The target is YurZ, an alkylhydroperoxidase/carboxymuconolactone decarboxylase family protein from Actinomycetes.

Target sequence: MSVDDAVAALLESVLPGEAPLAETLMRMHSDVQARSGLDDRTYLLVRIAALVAVDAPASSYVVNLTVADELGITADDVRGVLIALAPLVGSARAFSGAEKALSALATARRL

Starting antibody Fv, with VH and VL each numbered sequentially: VH: EVKLVESGGGLVKPGGSLKLSCTASGIIISDSIMSWVRQIPEKRLEWVASIDTEEDIYYPDSVKGRFTISRDNVRNILYLQMSSLRSEDTALYYCARGEFLGYWGQGTLVTVSS VL: DIVMTQAAFSNPVTLGTSASISCRSTKSLLDKYGLFWLYWYLQKPGQSPQLLIYQGFFRFSGVPDRFSSSGSGTDFTLRISRVEAEDVGVYYCAQGLELPITFGGGTKLEIK

In silico complex, binder last:
Amino acid sequence: MSVDDAVAALLESVLPGEAPLAETLMRMHSDVQARSGLDDRTYLLVRIAALVAVDAPASSYVVNLTVADELGITADDVRGVLIALAPLVGSARAFSGAEKALSALATARRL
Amino acid sequence: EVKLVESGGGLVKPGGSLKLSCTASGIIISDSIMSWVRQIPEKRLEWVASIDTEEDIYYPDSVKGRFTISRDNVRNILYLQMSSLRSEDTALYYCARGEFLGYWGQGTLVTVSS
Amino acid sequence: DIVMTQAAFSNPVTLGTSASISCRSTKSLLDKYGLFWLYWYLQKPGQSPQLLIYQGFFRFSGVPDRFSSSGSGTDFTLRISRVEAEDVGVYYCAQGLELPITFGGGTKLEIK
């Protein structure tokens, strides 16, 4: 049993019923996306900017960028967002956001 | 505006080979996960190959060693080279784009029969 | 491999009423990030499959809001409110949590 398998088994044993909470949260995200009136590409770019601004953890980028492959979001799109944000958030936060966003994009574009 | 058009299907005898093509427009196939999915008429869909943006390639056991997915990034064309074909490979073969298989072509029919 | 199970037919429905289509997986499709790796597709007569719902709950581009989904771990339901004639076809669920990607057998929506 790998370490990753052991961790997954532990989490399932400690947090049974997590699916109802995850369902609730994902339905809230879906509802917000639908109500925003933004097209899907614009919506995703806005969320990337917000994640950078709040210095979100890497897992938040992974969750939000899961659809990036379907929407055709490229590394250039991500860089464009970061360039636009740099004067507002500063270089340290922009670099941290760049690393997390580009890593999450690479994950969404691999099986 | 994404458009995928498959071609190259036809009748082939068991043990034979066939190369399918998928011409893509509205997207750059090297920037996306590309897949082949087949459908036996009026039956289950079956994933048969994927290639991701890192050029990693994946197959199910049913076709591994017999099918090869590849792409020509200059021409923006996805391929499926099929060899050692069997009657159970008879199906409509779809080209699909994205991790969620969000875009599909119309399919090209492959018939493997004596 | 993760097996996806669907009934071959839904109960026939009257136009303008609601329909529900069930799908069951042999393994939970919830990952460690809280994402559900469950997808719904519609294949209309004579057409290729089209994506309706991705990641369990999200409508894909262009999909009307009368399509919605619910579910937990291994049991999932696609709901179609105000069924229209254009909704006729076969509905497939699929999982993307583990390779090989696997599809359910499809559920045919029938109009009374």

All structures and binding outcomes described here are computed predictions, not measurements.

VL Tyr33→Lys, in CDR-L1, yields a binder predicted to grip the target less firmly than the starting design, our initial baseline. The tyrosine rests against Ser59 and Val62 on a target helix, whereas the lysine only grazes Val62. A flexible, charged chain is probably a poor replacement for a broad ring on this uncharged patch, so the tyrosine stays.

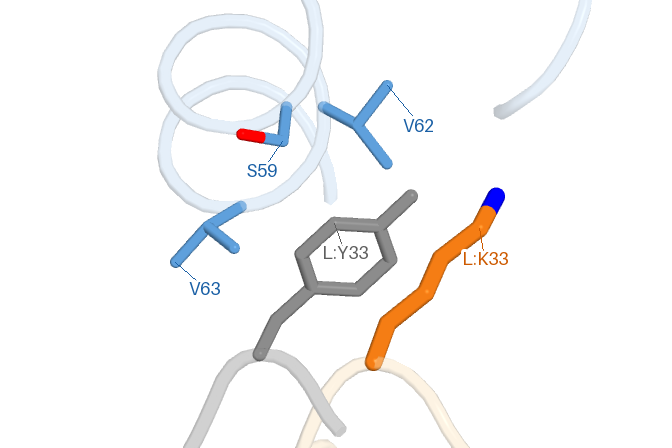
VL Tyr33→Lys beside target Ser59, Val62 and Val63, with the old side chain gray, the new one orange and target residues blue. Here and below, any dashes link polar atoms that lie close in one sampled model; the discussion ignores those that don't recur across predictions.

With VH Glu99→Asn, in CDR-H3, predicted affinity is higher than the baseline's. Both residues hydrogen-bond through their backbone to target Asp69 and Glu70, and the only contact change is that VH Arg97 stops leaning on Glu70. The likely benefit is electrostatic, since a negative charge disappears from beside two target carboxylates. Asn99 joins the baseline.

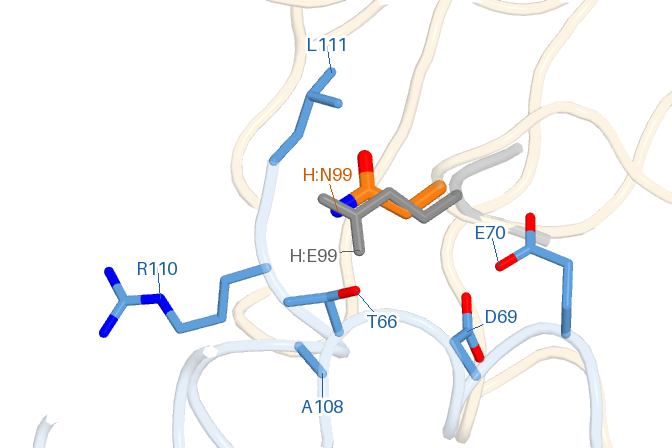
VH Glu99→Asn with target Thr66, Asp69, Glu70, Ala108, Arg110 and Leu111.

The modelled affinity of the VH Ser32→His variant, in CDR-H1, comes out behind the baseline. Serine hydrogen-bonds to target Asp69. Histidine does too, while also reaching that residue's backbone and pressing against it, and VH Arg97 regains its contact with Glu70. These contacts do not explain the loss, though the ring may be awkward to accommodate.

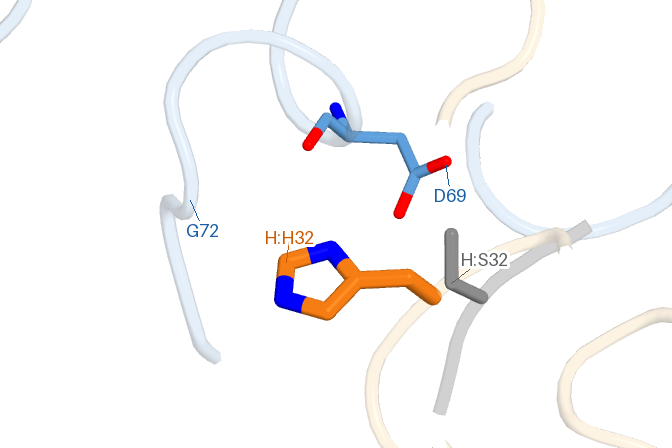
VH Ser32→His near target Asp69 and Gly72.

The binder bearing VL Lys32→Met in CDR-L1 and VL Tyr54→Ile in the framework is predicted to stick far worse than the baseline. Before substitution, the lysine only brushes target Glu12 and the tyrosine lies against Val67. Afterwards, the model cannot place the binder reliably. Losing the ring over Val67 is a plausible cause, but the two substitutions cannot be separated.

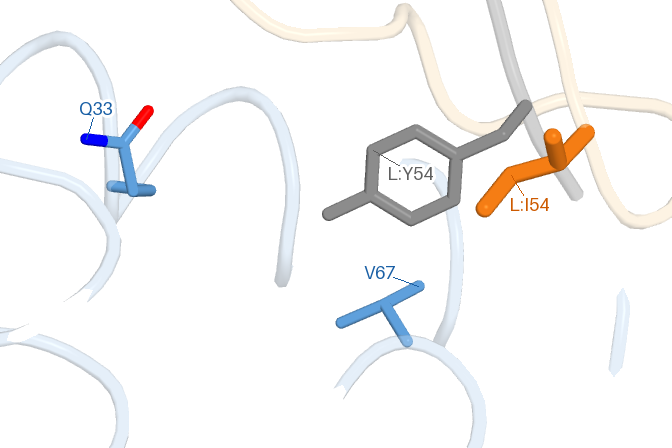
VL Tyr54→Ile with target Gln33 and Val67.

Combining VH Ile33→Val (CDR-H1), VH Tyr58→Ala (CDR-H2), VH Gly102→Ser (CDR-H3) and VL Trp37→Gln (CDR-L1) is favorable for predicted binding. Val33 still sits against the target's C-terminal Arg109, Arg110 and Leu111, though without isoleucine's backbone hydrogen bond to Asp69. Ala58 largely lets go of Leu111, while VH Ser50 and Asp52 take up contact with it and Asp52 forms a salt bridge to Arg110. Ser102 hydrogen-bonds to target Glu70, which glycine hardly reached, and VL position 37 makes no lasting contact either way.

Elsewhere, the backbone bonds from VH Asn99 to Asp69 and from VH Leu101 to Glu70 go, as does VL Leu35's contact with Thr66. Smaller side chains may let the target's tail settle in, and the new hydroxyl suits a carboxylate, but no single substitution can be credited. All four enter the baseline.

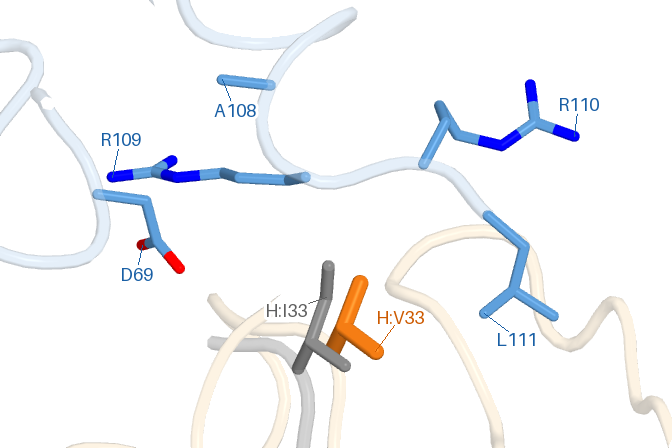
VH Ile33→Val with target Asp69 and Ala108 through Leu111.

VH Ser32→Pro with VH Gly98→Arg, in CDR-H1 and CDR-H3, yields a binder expected to grip far less firmly than the baseline. Ser32 was hydrogen-bonded to target Asp69, and Gly98 lay just within reach of Asp69 and Glu70. The variant has no trustworthy bound arrangement. Proline removes the hydroxyl and constrains the backbone, while arginine, despite its complementary charge, may not fit where glycine did. Either could be responsible.

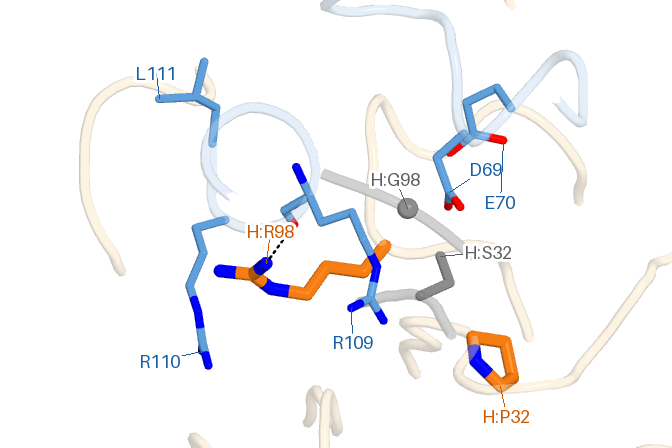
VH Gly98→Arg and VH Ser32→Pro with target Asp69, Glu70 and Arg109 through Leu111.

For VH Leu101→Met, in CDR-H3, computed affinity is about the same as the baseline's. Each side chain only skims target Glu70, and the one addition is a contact between VL Leu30 and target Glu12. Exchanging similar hydrophobic residues at the margin seems to matter little, and the baseline is unchanged.

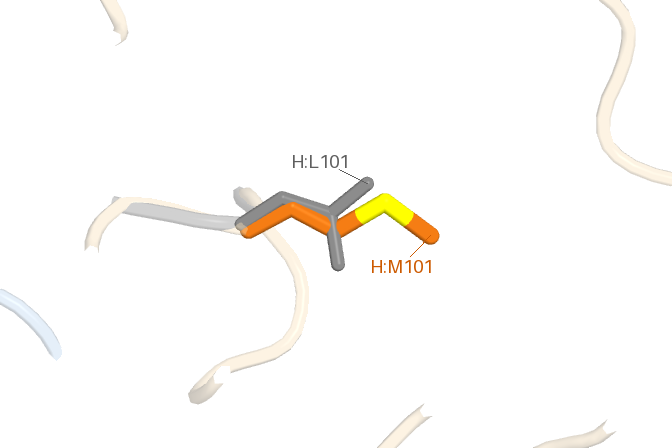
VH Leu101→Met, with no target residue near enough to be drawn.

The predicted affinity of the variant with VH Ile28→Thr (CDR-H1) and VH Asp56→Asn (CDR-H2) comes out roughly even with the baseline. Position 28 has no sustained target contact before or after. Asn56 gives up the salt bridge to target Arg110 and merely brushes Leu111, and VH Asp52 loses its bridge to Arg110 too. These ion pairs may therefore be worth less than they look, as is common when water competes for the charges. Neither substitution is kept.

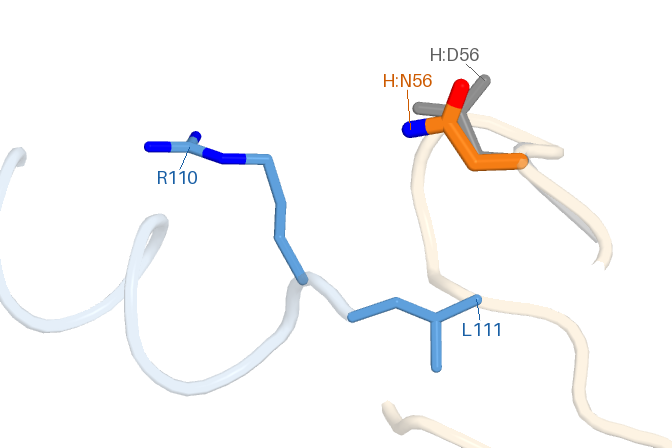
VH Asp56→Asn beside target Arg110 and Leu111.

The binder bearing VH Ser50→Leu, in CDR-H2, sticks worse than the baseline in the prediction. Both residues touch target Leu111, but with leucine the VH Asp52 salt bridge to Arg110 disappears. The previous variant tolerated that loss, so I suspect the bulkier side chain also crowds the tail, however attractive a leucine pair might seem.

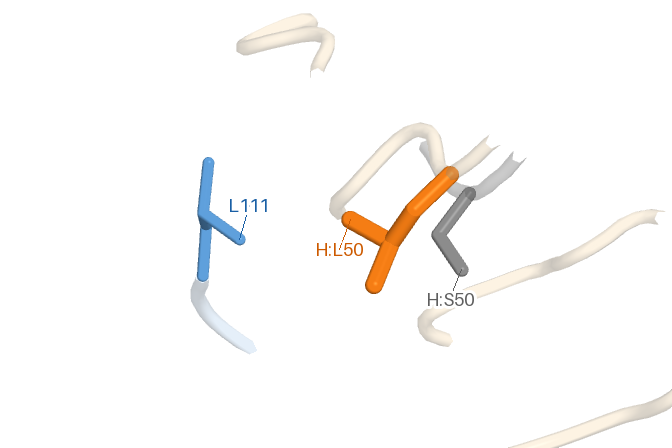
VH Ser50→Leu next to target Leu111.

VL Phe58→Tyr with VL Arg59→Gly, both in CDR-L2, has essentially no effect on predicted binding. Phenylalanine covers target Met26, His29 and Ser30, while tyrosine retains only His29. Position 59 trades a glancing contact with Ala34 for one with Ser30. VL Phe36 releases Ala22, and VL Phe57 loses Arg27 and its backbone bond to Ser30, while VL Gln55 gains Thr66. This edge of the interface apparently tolerates some rearrangement, and the baseline stands.

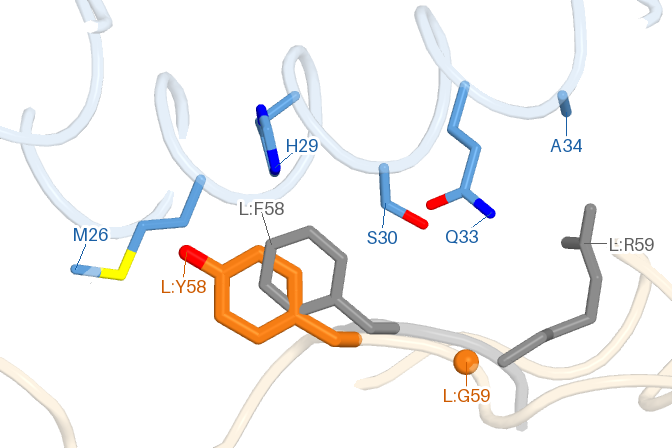
VL Phe58→Tyr and VL Arg59→Gly with target Met26, His29, Ser30, Gln33 and Ala34.

Together, VH Asp52→Ile, VH Phe100→Lys, VH Ser102→Tyr and VL Tyr54→Phe yield a binder predicted to grip far less firmly than the baseline. No dependable complex emerges. In the baseline, Asp52 holds target Arg110 and Leu111, Phe100 spans Thr66, Val67 and Glu70, Ser102 hydrogen-bonds to Glu70, and Tyr54 covers Val67. The chemistry changes at both the target's tail and its helix, so blame cannot be assigned.

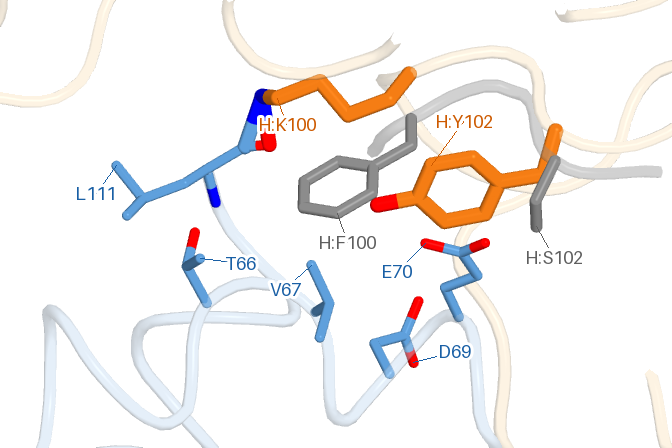
VH Phe100→Lys and VH Ser102→Tyr with target Thr66, Val67, Asp69, Glu70 and Leu111.

With VH Asp31→Asn, Ser32→Tyr and Val33→Ile in CDR-H1, plus VH Asp56→Asn, modelled affinity is lower than the baseline's. Asn31 keeps the backbone bond to target Arg109. Tyr32 replaces the hydrogen bond to Asp69 with packing against Asp69, Glu70 and Gly72, and Ile33 recovers its backbone bond to Asp69 but leaves Arg110. The salt bridges from VH positions 52 and 56 to Arg110 vanish. The whole binder shifts, with VH Arg97 switching its salt bridge from Asp69 to Glu70. Added bulk in CDR-H1 may be displacing it, which would fit the histidine result at position 32.

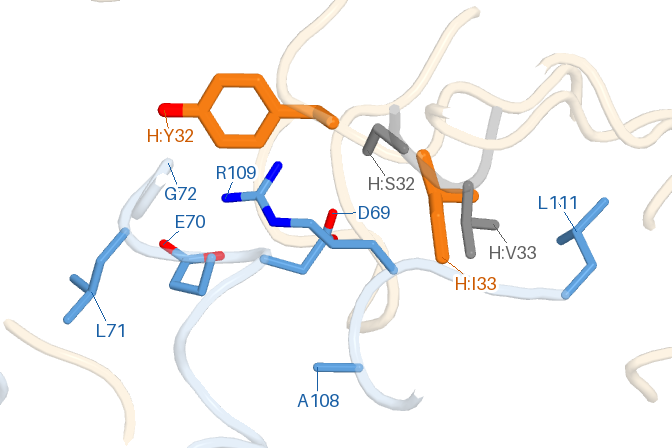
VH Val33→Ile and VH Ser32→Tyr with target Asp69 through Gly72, Ala108, Arg109 and Leu111.

The computed affinity of the variant with VH Asp31→Glu, VH Thr53→Ile, VH Phe100→His and VL Tyr33→Phe comes out behind the baseline. Glu31 and Phe33 preserve their predecessors' contacts, and His100 even adds a hydrogen bond to the backbone of target Thr66. Ile53, in CDR-H2, keeps the main-chain pairing with Arg109 and touches Arg110, but lacks threonine's hydroxyl bond to the Arg109 backbone. VH Asp52 and Asp56 also lose their bridges to Arg110. The cost could lie in a looser tail or in a more polar ring over Val67.

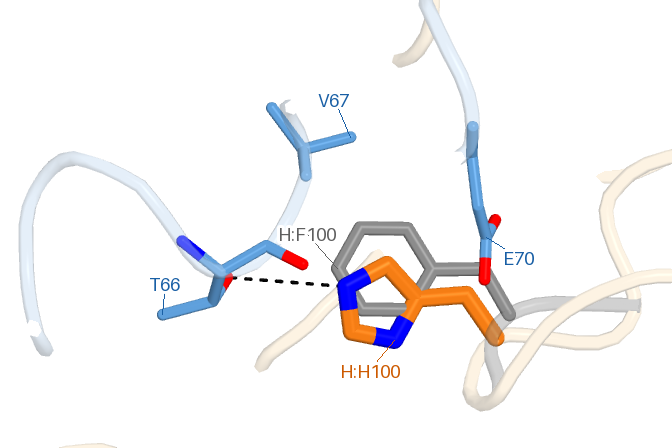
VH Phe100→His against target Thr66, Val67 and Glu70.

The binder bearing VH Asp52→Glu and VH Thr53→His is expected to stick far worse than the baseline. Glu52 touches only target Arg109, abandoning aspartate's salt bridge to Arg110 and hydrogen bond to the Leu111 backbone. His53 loses threonine's hydrogen bonds to Arg109 and scarcely reaches it. VH Val33 and Glu54 also release Arg110, and VH Arg97 loses its bridge to Asp69. New contacts from VH Asn99 to Arg109 and VL Gln55 to Thr66 do not compensate. The charge at position 52 is conserved, so side-chain length and shape in this pair probably matter.

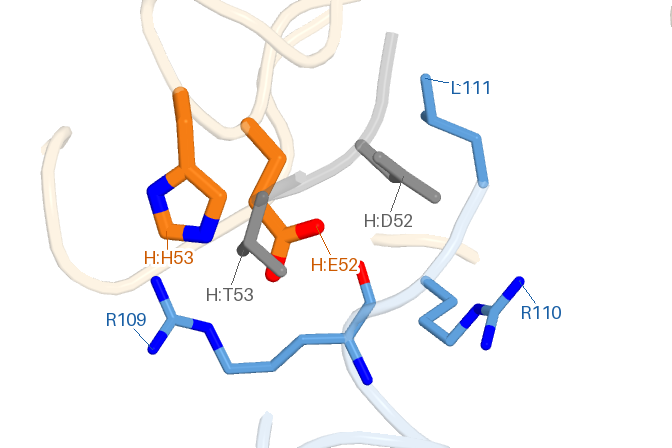
VH Asp52→Glu and VH Thr53→His with target Arg109, Arg110 and Leu111.

Combining VH Asp31→Gln, VH Ser102→His, VL Phe58→His and VL Arg59→Met is unfavorable for predicted binding. Gln31 loses the backbone bond to target Arg109. His102 touches Glu70 without serine's hydrogen bond, and VH Arg97 loses its bond to the Glu70 backbone. His58 keeps Ser30 but not Met26 or His29, and Met59 loses arginine's faint contact with Ala34. Several small losses may be adding up.

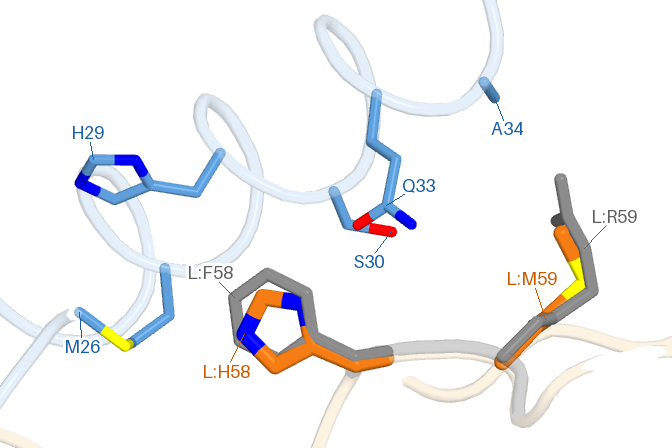
VL Phe58→His and VL Arg59→Met with target Met26, His29, Ser30, Gln33 and Ala34.

VH Leu101→Met with VL Gly56→Ala, in CDR-L2, yields a binder predicted to grip more firmly than the baseline. Position 101 still only skims target Glu70, and neither glycine nor alanine engages the target, so the contacts offer no explanation. Methionine alone was neutral, which points to the alanine or to the combination. Alanine might stiffen a loop whose neighboring residues do touch the target. Both are carried into the baseline.

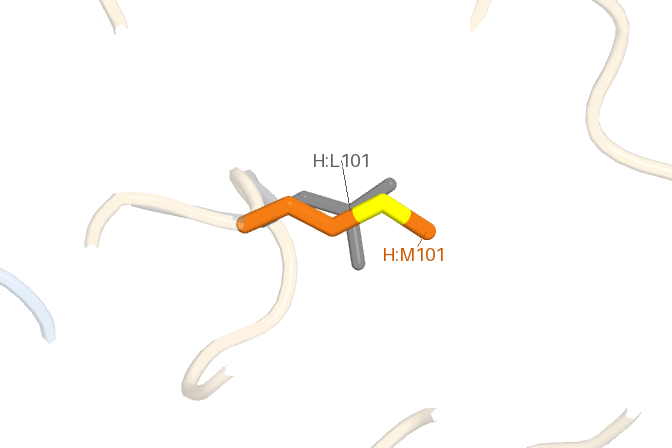
VH Leu101→Met, without any target residue in drawing range.

With VL Leu35→Arg (CDR-L1) and VL Phe58→Val, predicted affinity is lower than the baseline's. Arginine keeps leucine's contact with target Val63 but brings a charge to that nonpolar spot. Valine touches Met26 instead of His29 and Ser30. VL Arg59 gains a backbone bond to Ser30 and a salt bridge to target Asp31, while VL Phe36 leaves Ala22 and Glu23 and VL Phe57 loses its bond to Ser30. The new polar contacts seem not to repay the lost aromatic packing.

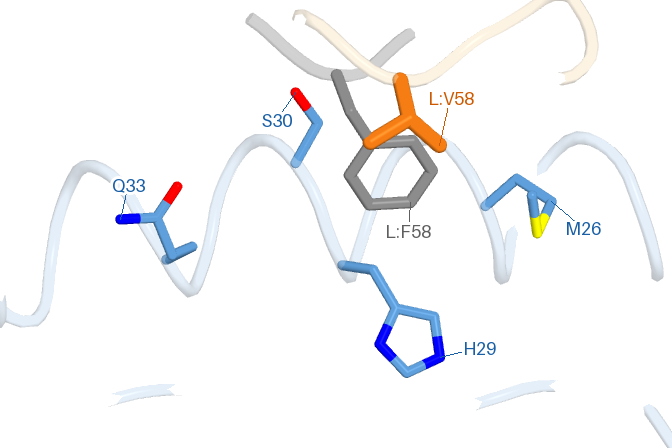
VL Phe58→Val with target Met26, His29, Ser30 and Gln33.

The modelled affinity of the variant with VL Phe36→Leu (CDR-L1) and VL Gln55→Arg (CDR-L2) comes out behind the baseline. Leucine fails to hold target Ala22 and Glu23, where the ring lay, and arginine touches Thr66 without glutamine's hydrogen bond. VL Phe57 loses Arg27 and its bond to Ser30, and VH Ser32 loses its bond to Asp69. Either substitution could have loosened the fit.

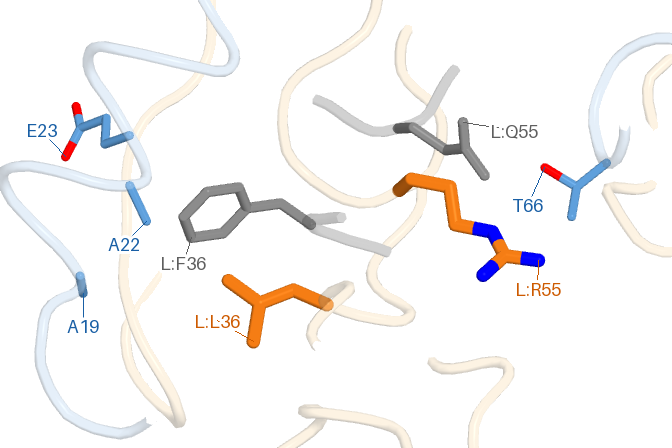
VL Phe36→Leu and VL Gln55→Arg with target Ala19, Ala22, Glu23 and Thr66.

The best design overall carries VH Val33, Ala58, Asn99, Met101 and Ser102, with VL Gln37 and Ala56. It is predicted to bind far better than the starting design, through a confidently modelled interface.

Final sequence: VH: EVKLVESGGGLVKPGGSLKLSCTASGIIISDSVMSWVRQIPEKRLEWVASIDTEEDIAYPDSVKGRFTISRDNVRNILYLQMSSLRSEDTALYYCARGNFMSYWGQGTLVTVSS VL: DIVMTQAAFSNPVTLGTSASISCRSTKSLLDKYGLFQLYWYLQKPGQSPQLLIYQAFFRFSGVPDRFSSSGSGTDFTLRISRVEAEDVGVYYCAQGLELPITFGGGTKLEIK

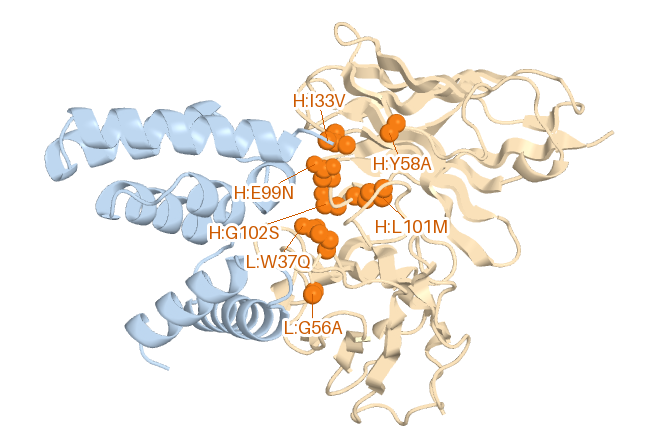
The final complex, with the target pale blue, the binder pale orange and side chains that differ from the start as orange spheres.

Around target Asp69 and Glu70, the predictions favor compact, neutral hydrogen-bonding residues, namely VH Ser32, Asn99 and Ser102, alongside VH Arg97 as a countercharge. They disfavor an acid at VH 99 and a bulky ring at VH 32. At the Arg109 to Leu111 tail, they favor short side chains, with VH Val33 and Ser50 leaving room and VH Asp52 and Thr53 bonding to the target backbone. That close fit appears to matter more than the salt bridges to Arg110.

Along the target helix from Ser59 to Val67, the predictions favor aromatic and nonpolar cover from VL Tyr33, Leu35 and Tyr54 and VH Phe100, with VL Gln55 hydrogen-bonding to Thr66. From Ala22 to Ser30, the favored designs keep rings at VL 36, 57 and 58, with alanine at nearby VL 56. Much of this rests on grouped substitutions, but the predicted pattern argues against placing charges on the nonpolar patches, shrinking the VL rings, or enlarging the residues that cradle the tail.